Engineer: An arginine on a loop, beside a helical face bearing two glutamates, marks this site on adenylate cyclase from Eubacteriales. The binder is a nanobody.

The target sequence, possibly one domain of the protein, is: MSFTLRTAADVYKFALPLYDYLSQNGHAKEADALVKVVDSCYPQSAQALDAHRRAFNQIRETVPDLPAQYLIALNEALEILSK

The starting nanobody is: EVQLVESGGGVVQPGGSLRLSCAASGFTISDFLLYWYRQAAGIERELIASITSNGKTAYVDSVKGRFTISRDNSENTMYLQMNSLRAEDTGLYYCTARRVSDDPWSGDGYKDYWGQGTLVTVSS

Backbone model:
């Protein structure tokens, strides 16, 4: 399984499998933080992008054993979101 | 003309080392994510290492601790240092360069470039 991320829409699609991995693999705090961002309503898309960027960056910093497929996609997501 | 050209492949004994280079021309690598893939005979190409535009790296488990990806933006070149080589590392090694879109909502500015590959053979 691999993810290829080109746009913010792809980043949003990636958030669900990342949440599933985190919740199933002992990272409940990170999963809960991510789902709050995913489930939130934002008045502007820039706020949604920024919220996802912060949540993904926190996950990269606090989950040191992400499998390569998730880490690579997470790095792509953060590249997109930091534009 | 956009090109990525791999070099540094060759024949090496198990436990040996090789350094692959991937030289880019026709574009600058500085805002690209860079990747190494490898393909053994008869199987699908597999991603083995990546490095982001700001230097964050990721490796698949089979190469972690043995391979190091790096980039030199001033030379427009990416590298793969391969140590402790094993027979299962034998294959064609490809570099790729991917630029994410300039606008996070559109596909505008997305690039996905590939080299032709360099052969690495690990045999006793």
């Amino acid at each position: 399984m691999s993810f290829t991320l080109r746009t913010a829409a792809d980043v949003y699609k990636f958030a669900l499998p990342l949440y599933d991995y985190l919740s199933q693999n002992g990272h409940a705090k990170e999963a809960d933080a991510l789902v709050k961002v995913v489930d939130s309503c934002y008045p502007q898309s820039a706020q949604a992008l920024d919220a996802h960027r912060r949540a993904f960056n926190q996950i990269r910093e606090t989950v040191p054993d992400l499998p390569a497929q998730y880490l690579i996609a997470l790095n792509e997501a953060l590249e997109i979101l930091s534009k | 003309e956009v090109q990525l050209v791999e070099s540094g492949g060759g024949v090496v004994q198990p436990g040996g080392s090789l350094r692959l280079s991937c030289a880019a021309s026709g574009f600058t690598i500085s805002d690209f994510l860079l990747y190494w893939y490898r393909q053994a005979a008869g199987i699908e190409r597999e991603l083995i290492a990546s490095i982001t535009s700001n230097g964050k790296t990721a490796y698949v488990d089979s190469v972690k601790g043995r391979f190091t990806i790096s980039r030199d933006n001033s030379e427009n070149t990416m590298y793969l240092q391969m140590n402790s080589l094993r027979a299962e590392d034998t294959g064609l090694y490809y570099c790729t360069a991917r630029r994410v879109s300039d606008d996070p909502w559109s596909g505008d500015g997305y690039k996905d470039y590939w080299g032709q590959g360099t052969l690495v053979t690990v045999s006793s």

How do they meet?

Analyst: The structures are models, and every effect on binding is calculated rather than measured. Numbering runs sequentially along each chain, not by an antibody scheme. The binder's Leu33, Tyr35, Ser53 and Arg98 gather around the target's Glu76 and Glu79. CDR2 lies against helical residues, while CDR3 reaches the loop carrying that arginine, Arg6.

Engineer: What does A58Y in CDR2 do?

Analyst: It ranks far worse than the start. Ala58 rests against the target's Leu71 and Ile72, and with tyrosine there the nanobody has no reliable predicted placement. The likely reason is space: a methyl group fits against this hydrophobic patch, where an aromatic ring may not.

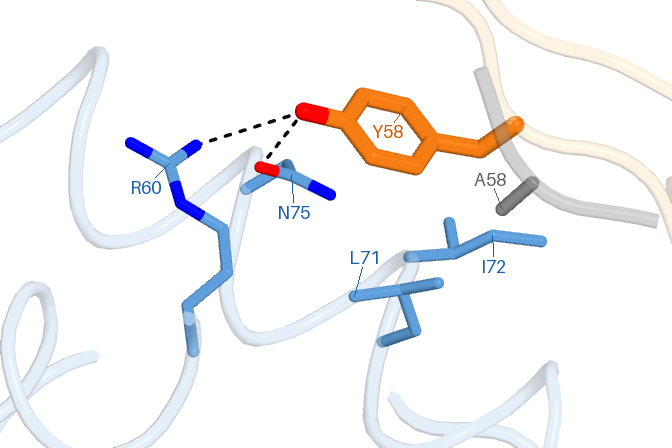
A58Y beside the target's Arg60, Leu71, Ile72 and Asn75, with the old side chain gray, the new one orange and target residues blue. Dashes in these pictures mark polar contacts in a single prediction; the text counts only contacts that most of the models share.

Engineer: And L33N in CDR1?

Analyst: Computed binding goes down. Leu33 lies against the target's Glu76 and Glu79, which asparagine only grazes. The binder's Thr52 and Asn54 pick up contacts with Glu79, but its Val100 loses the target's Glu79 and Ile80. Leucine probably covers the carbon stems of the glutamates better than a small polar amide can.

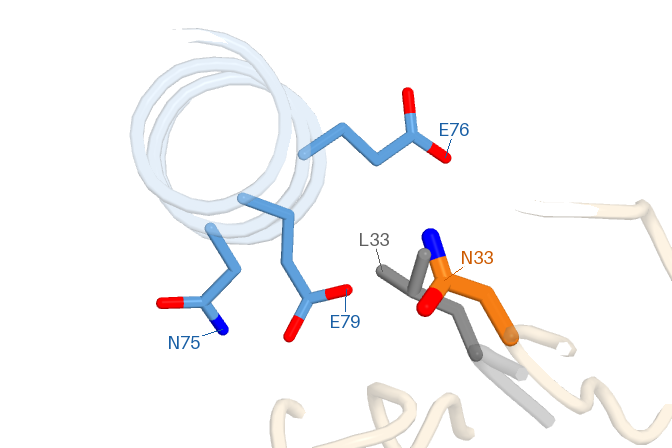
L33N with the target's Asn75, Glu76 and Glu79.

Engineer: How about S50P in CDR2 with G107T in CDR3?

Analyst: The modelled interface deteriorates sharply, leaving no trustworthy pose. Ser50 only brushes the target's Ile72, as Gly107 does its Arg6 and Thr7, so lost contacts explain little. Proline and threonine both restrict the backbone more than the residues they replace, and either could be responsible.

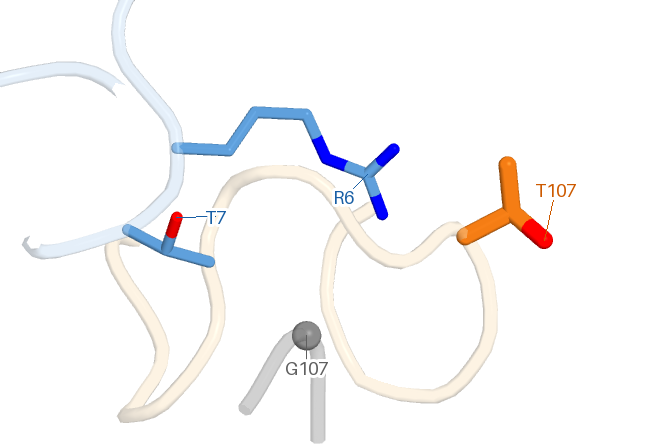
G107T overlaid on the earlier design's pose, near the target's Arg6 and Thr7.

Engineer: What happens with K56F in CDR2?

Analyst: Predicted affinity increases, and this variant becomes the current lead. Lys56 touches the target's Arg60, bringing like charges together. Phenylalanine keeps the contact without the charge, which plausibly relieves repulsion while giving the arginine a flat surface to lie against.

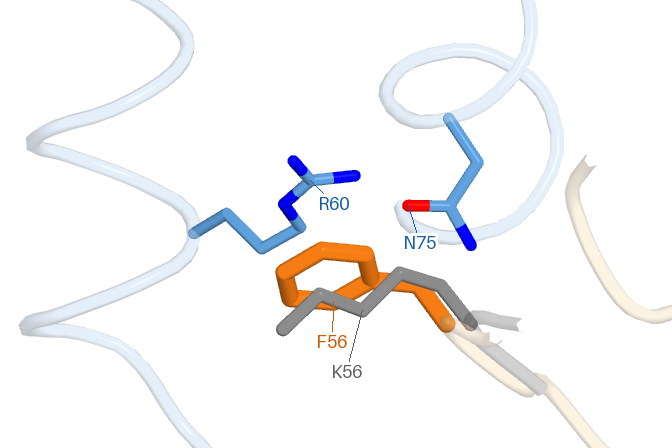
K56F with the target's Arg60 and Asn75.

Engineer: What about adding S101G and Y110V, both in CDR3?

Analyst: The pair ranks better and joins K56F in the current lead. Ser101's hydrogen bond to the backbone of the target's Arg6 goes, as does Tyr110's packing against that residue, and the replacements hardly reach it. Instead, the binder's Asp112 forms a salt bridge with Arg6. Glycine may let the loop settle differently, though this variant alone cannot separate the mutations.

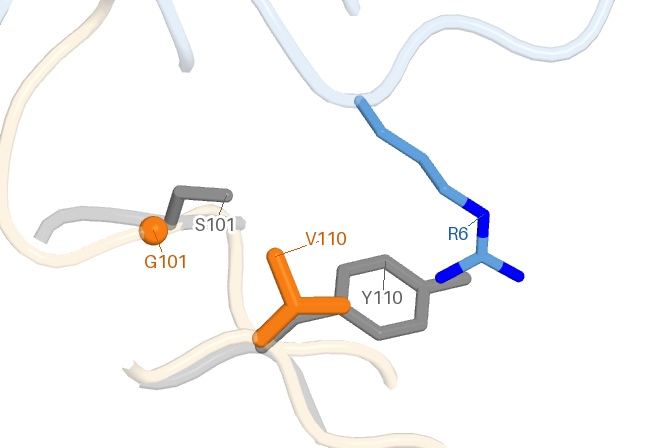
S101G and Y110V around the target's Arg6.

Engineer: How does L33V fare with V100E in CDR3?

Analyst: Computed binding drops steeply, and the pose becomes uncertain. In the current lead, Leu33 covers the target's Glu76 and Glu79, while Val100 meets its Glu79, Ile80 and Lys83. Valine shortens the reach of position 33, and a glutamate at 100 may be repelled by Glu79 despite the nearby lysine.

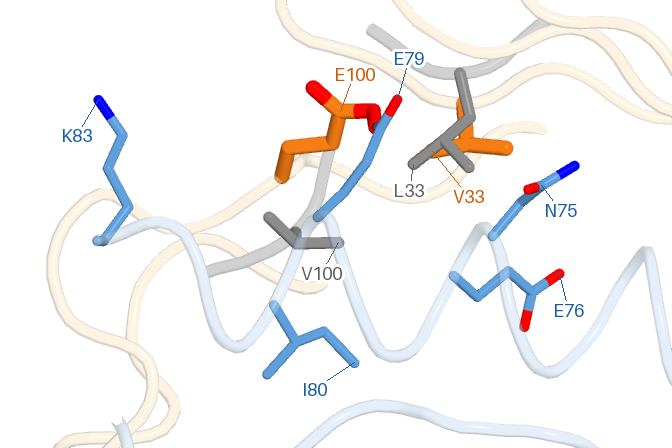
V100E and L33V with the target's Asn75, Glu76, Glu79, Ile80 and Lys83.

Engineer: And L33Y with S50M?

Analyst: That combination is predicted to impair binding severely. Leu33's fit against the target's glutamates and Ser50's light touch on its Ile72 give way to a complex with no dependable arrangement. Both replacements are larger, so crowding at either position is a reasonable guess.

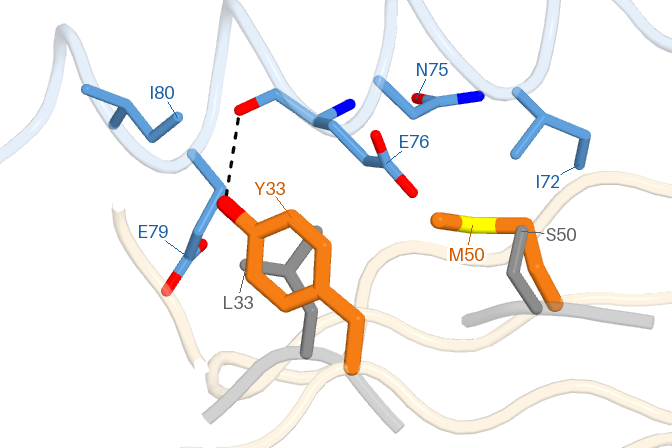
L33Y and S50M with the target's Ile72, Asn75, Glu76, Glu79 and Ile80.

Engineer: What if V110Y puts the tyrosine back?

Analyst: Predicted affinity is essentially unchanged, and the current lead keeps Val110. Tyrosine again leans on the target's Arg6, which valine scarcely reaches, while the salt bridge from the binder's Asp112 disappears. These look like interchangeable ways of engaging Arg6. Since Gly101 stays, the comparison also points to S101G as the source of the earlier gain.

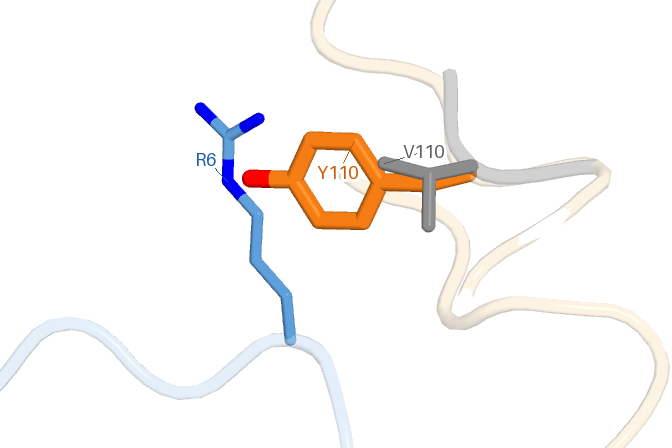
V110Y beside the target's Arg6.

Engineer: What comes of F56E and A58L together in CDR2?

Analyst: The variant ranks far below the current lead and cannot be placed with confidence. Phe56 rests on the target's Arg60, and Ala58 on its Leu71 and Ile72. Glutamate could in principle pair with Arg60, but leucine may overfill position 58, as tyrosine seems to. Losing the phenylalanine ring could also contribute.

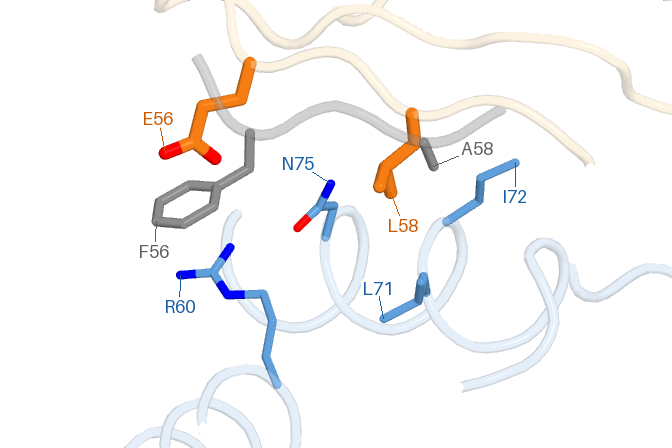
A58L and F56E with the target's Arg60, Leu71, Ile72 and Asn75.

Engineer: How about G107E and D112L in CDR3?

Analyst: The modelled interface improves, and both mutations enter the current lead. Gly107 only skims the target's Thr7, whereas Glu107 lies along Arg6 and forms a salt bridge with it. Leu112 gives up the aspartate's bridge and makes no lasting target contact. The binder's Pro104 also gains the target's Lys83, and Trp105 gains its Ala9. Position 107 may be the better place from which to offer Arg6 a negative charge, though neither mutation appears alone.

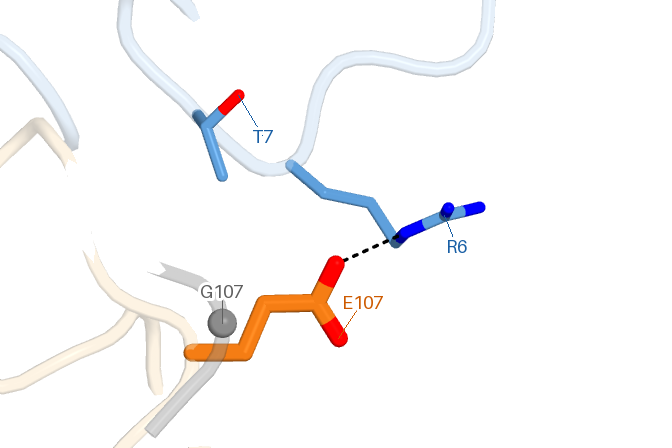
G107E with the target's Arg6 and Thr7.

Engineer: What does A58M do alongside W105N in CDR3?

Analyst: Predicted affinity decreases greatly, with no credible pose. Trp105 spreads across the target's Ala8, Ala9, Tyr12 and Leu49, a largely hydrophobic surface that asparagine is probably too small and polar to cover. Methionine also brings a long chain to where alanine meets the target's Leu71 and Ile72.

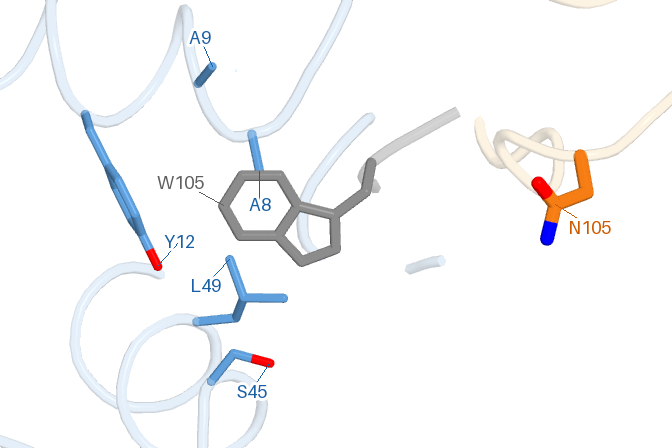
W105N overlaid on the earlier design's pose, with the target's Ala8, Ala9, Tyr12, Ser45 and Leu49.

Engineer: And R98G with S106G, both in CDR3?

Analyst: Computed binding goes down by a wide margin. Arg98 forms a salt bridge with the target's Glu76 and a hydrogen bond to the backbone of its Leu5, and glycine does neither. Ser106 has only a glancing contact with the target's Thr7 to lose. The binder's Val110 gains packing on Arg6, but Pro104 leaves the target's Leu49 and Lys83. Losing the arginine seems the likelier cause, although either glycine could loosen the loop.

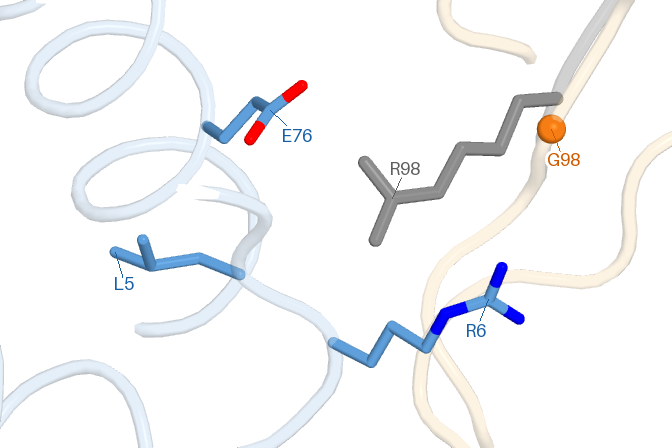
R98G with the target's Leu5, Arg6 and Glu76.

Engineer: What about L33N with R98Q?

Analyst: This ranks much worse, and its placement is unreliable. Asparagine at 33 is already unfavorable alone in the starting design. Glutamine can donate hydrogen bonds, but lacks the charge for Arg98's salt bridge. Both original residues touch the target's Glu76, so the losses may compound there.

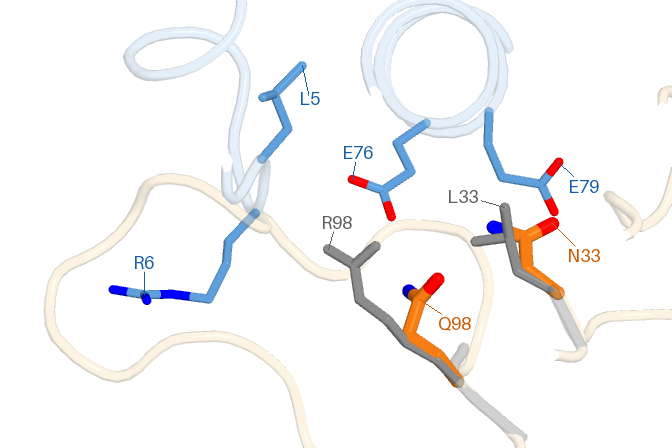
R98Q and L33N overlaid on the earlier design's pose, with the target's Leu5, Arg6, Glu76 and Glu79.

Engineer: How does L33R do with D102Q in CDR3?

Analyst: The modelled interface deteriorates badly. Arg33 keeps leucine's packing, forms salt bridges with the target's Glu76 and Glu79, and hydrogen-bonds to its Leu5 backbone. CDR2 adds contacts with the target's Asn75 and Glu79 too. However, the binder's Arg98 loses both Leu5 and Glu76, suggesting that the arginines compete for the same partners. Position 102 stays at the fringe of the target's Lys83. The contacts do not fully explain so large a drop.

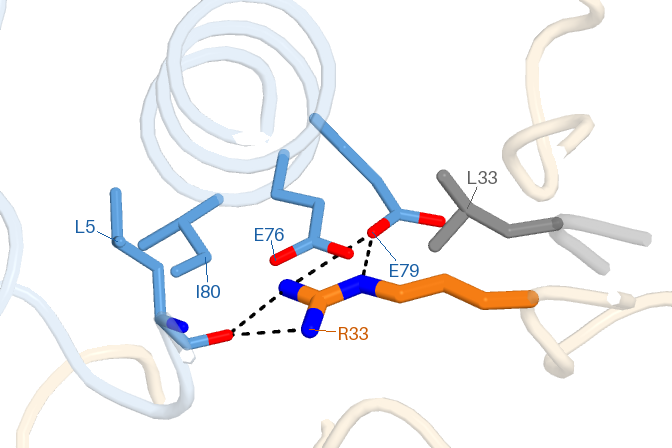
L33R with the target's Leu5, Glu76, Glu79 and Ile80.

Engineer: What happens with L33I and W105F?

Analyst: They are predicted to impair binding. Isoleucine still meets the target's Glu76 and Glu79. Phenylalanine keeps the target's Ala8 and Leu49 and reaches Ser45, but gives up Ala9 and Tyr12. The binder also loses Ser53's backbone hydrogen bond to Glu79 and Pro104's packing on Leu49 and Lys83. Both swaps stay hydrophobic, so exact shape seems to matter at one position or both.

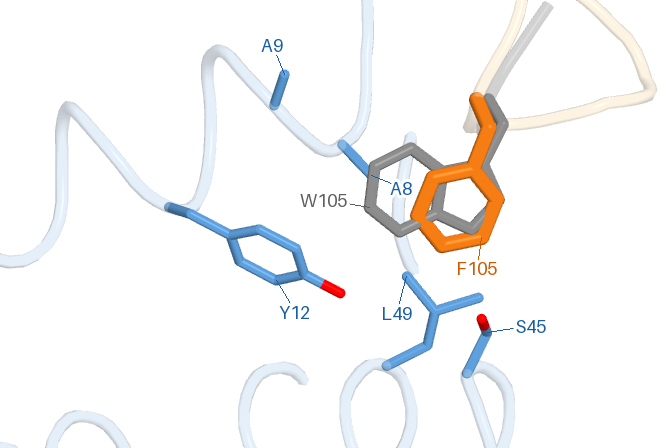
W105F with the target's Ala8, Ala9, Tyr12, Ser45 and Leu49.

Engineer: And A58Y with W105I?

Analyst: Computed binding falls far, and no convincing pose emerges. A58Y alone has that effect on the starting design, presumably by crowding the target's Leu71 and Ile72. Isoleucine is unlikely to span Trp105's patch either, but its share of the loss is unknown.

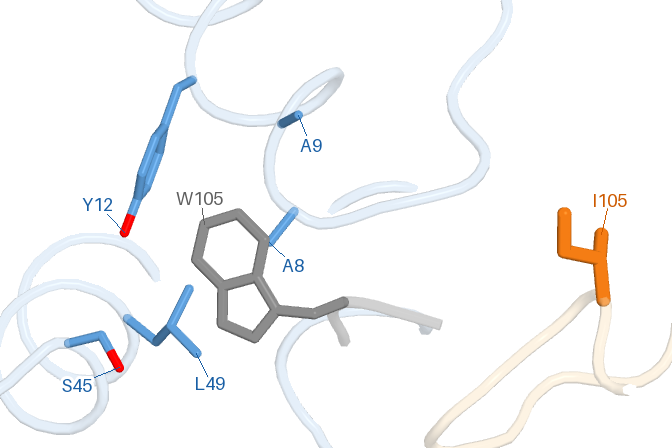
W105I overlaid on the earlier design's pose, with the target's Ala8, Ala9, Tyr12, Ser45 and Leu49.

Engineer: What about S53P in CDR2 with D102S?

Analyst: Predicted affinity decreases. Ser53 hydrogen-bonds to the target's Glu79 through its backbone and side chain. Proline, with neither an amide hydrogen nor a hydroxyl, merely rests against it. Position 102 still hardly touches the target's Lys83, and the binder's Pro104 loses its contact there. The missing hydrogen bonds are the likelier explanation, though D102S may contribute.

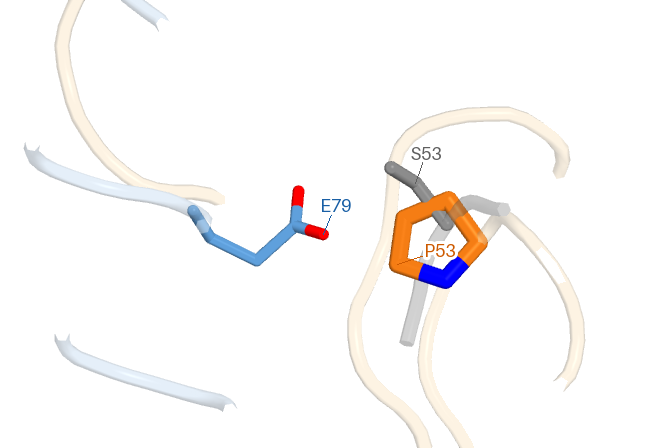
S53P beside the target's Glu79.

Engineer: Which design is best overall?

Analyst: The current lead, carrying K56F, S101G, G107E, Y110V and D112L. It ranks far better than the start, and its interface is predicted with confidence.

Its sequence is: EVQLVESGGGVVQPGGSLRLSCAASGFTISDFLLYWYRQAAGIERELIASITSNGFTAYVDSVKGRFTISRDNSENTMYLQMNSLRAEDTGLYYCTARRVGDDPWSEDGVKLYWGQGTLVTVSS

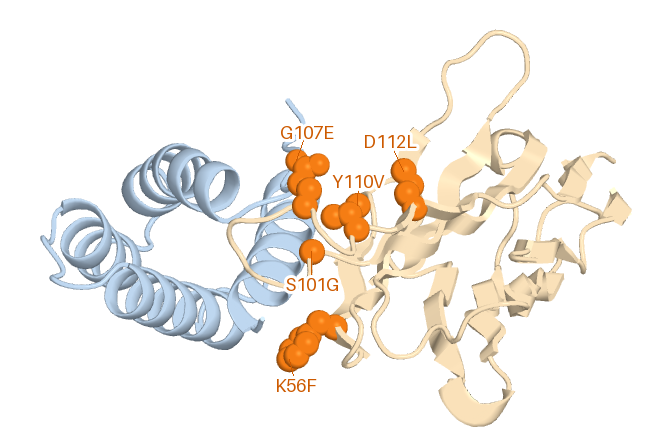
The whole final complex, with the target pale blue, the binder pale orange and side chains that differ from the start as orange spheres.

Engineer: So what does this target want from a binder?

Analyst: Around the target's Glu76 and Glu79, the predictions favor a mix of hydrophobic cover and well-placed polar partners: Leu33 and Val100 for packing, Ser53 for hydrogen bonding and Arg98 for the salt bridge. The binder's Tyr35 also bonds to Glu76, though no variant changes it. On the target's Ala8, Ala9, Tyr12 and Leu49, they favor the broad ring of Trp105. Of these preferences, only Leu33 has support from a single mutation; the rest are inferred from pairs.

They also favor a small side chain at binder position 58 against the target's Leu71 and Ile72, and an uncharged aromatic at 56 against its Arg60. Near the target's Arg6, the preferred combination is glycine at 101 and glutamate at 107, accompanied by leucine at 112.

They disfavor bulk at 58, lysine at 56 and asparagine at 33. More tentatively, they argue against an acid at 100, proline at 50 or 53, a smaller residue at 105, and an arginine at 33 that takes over the partners of Arg98.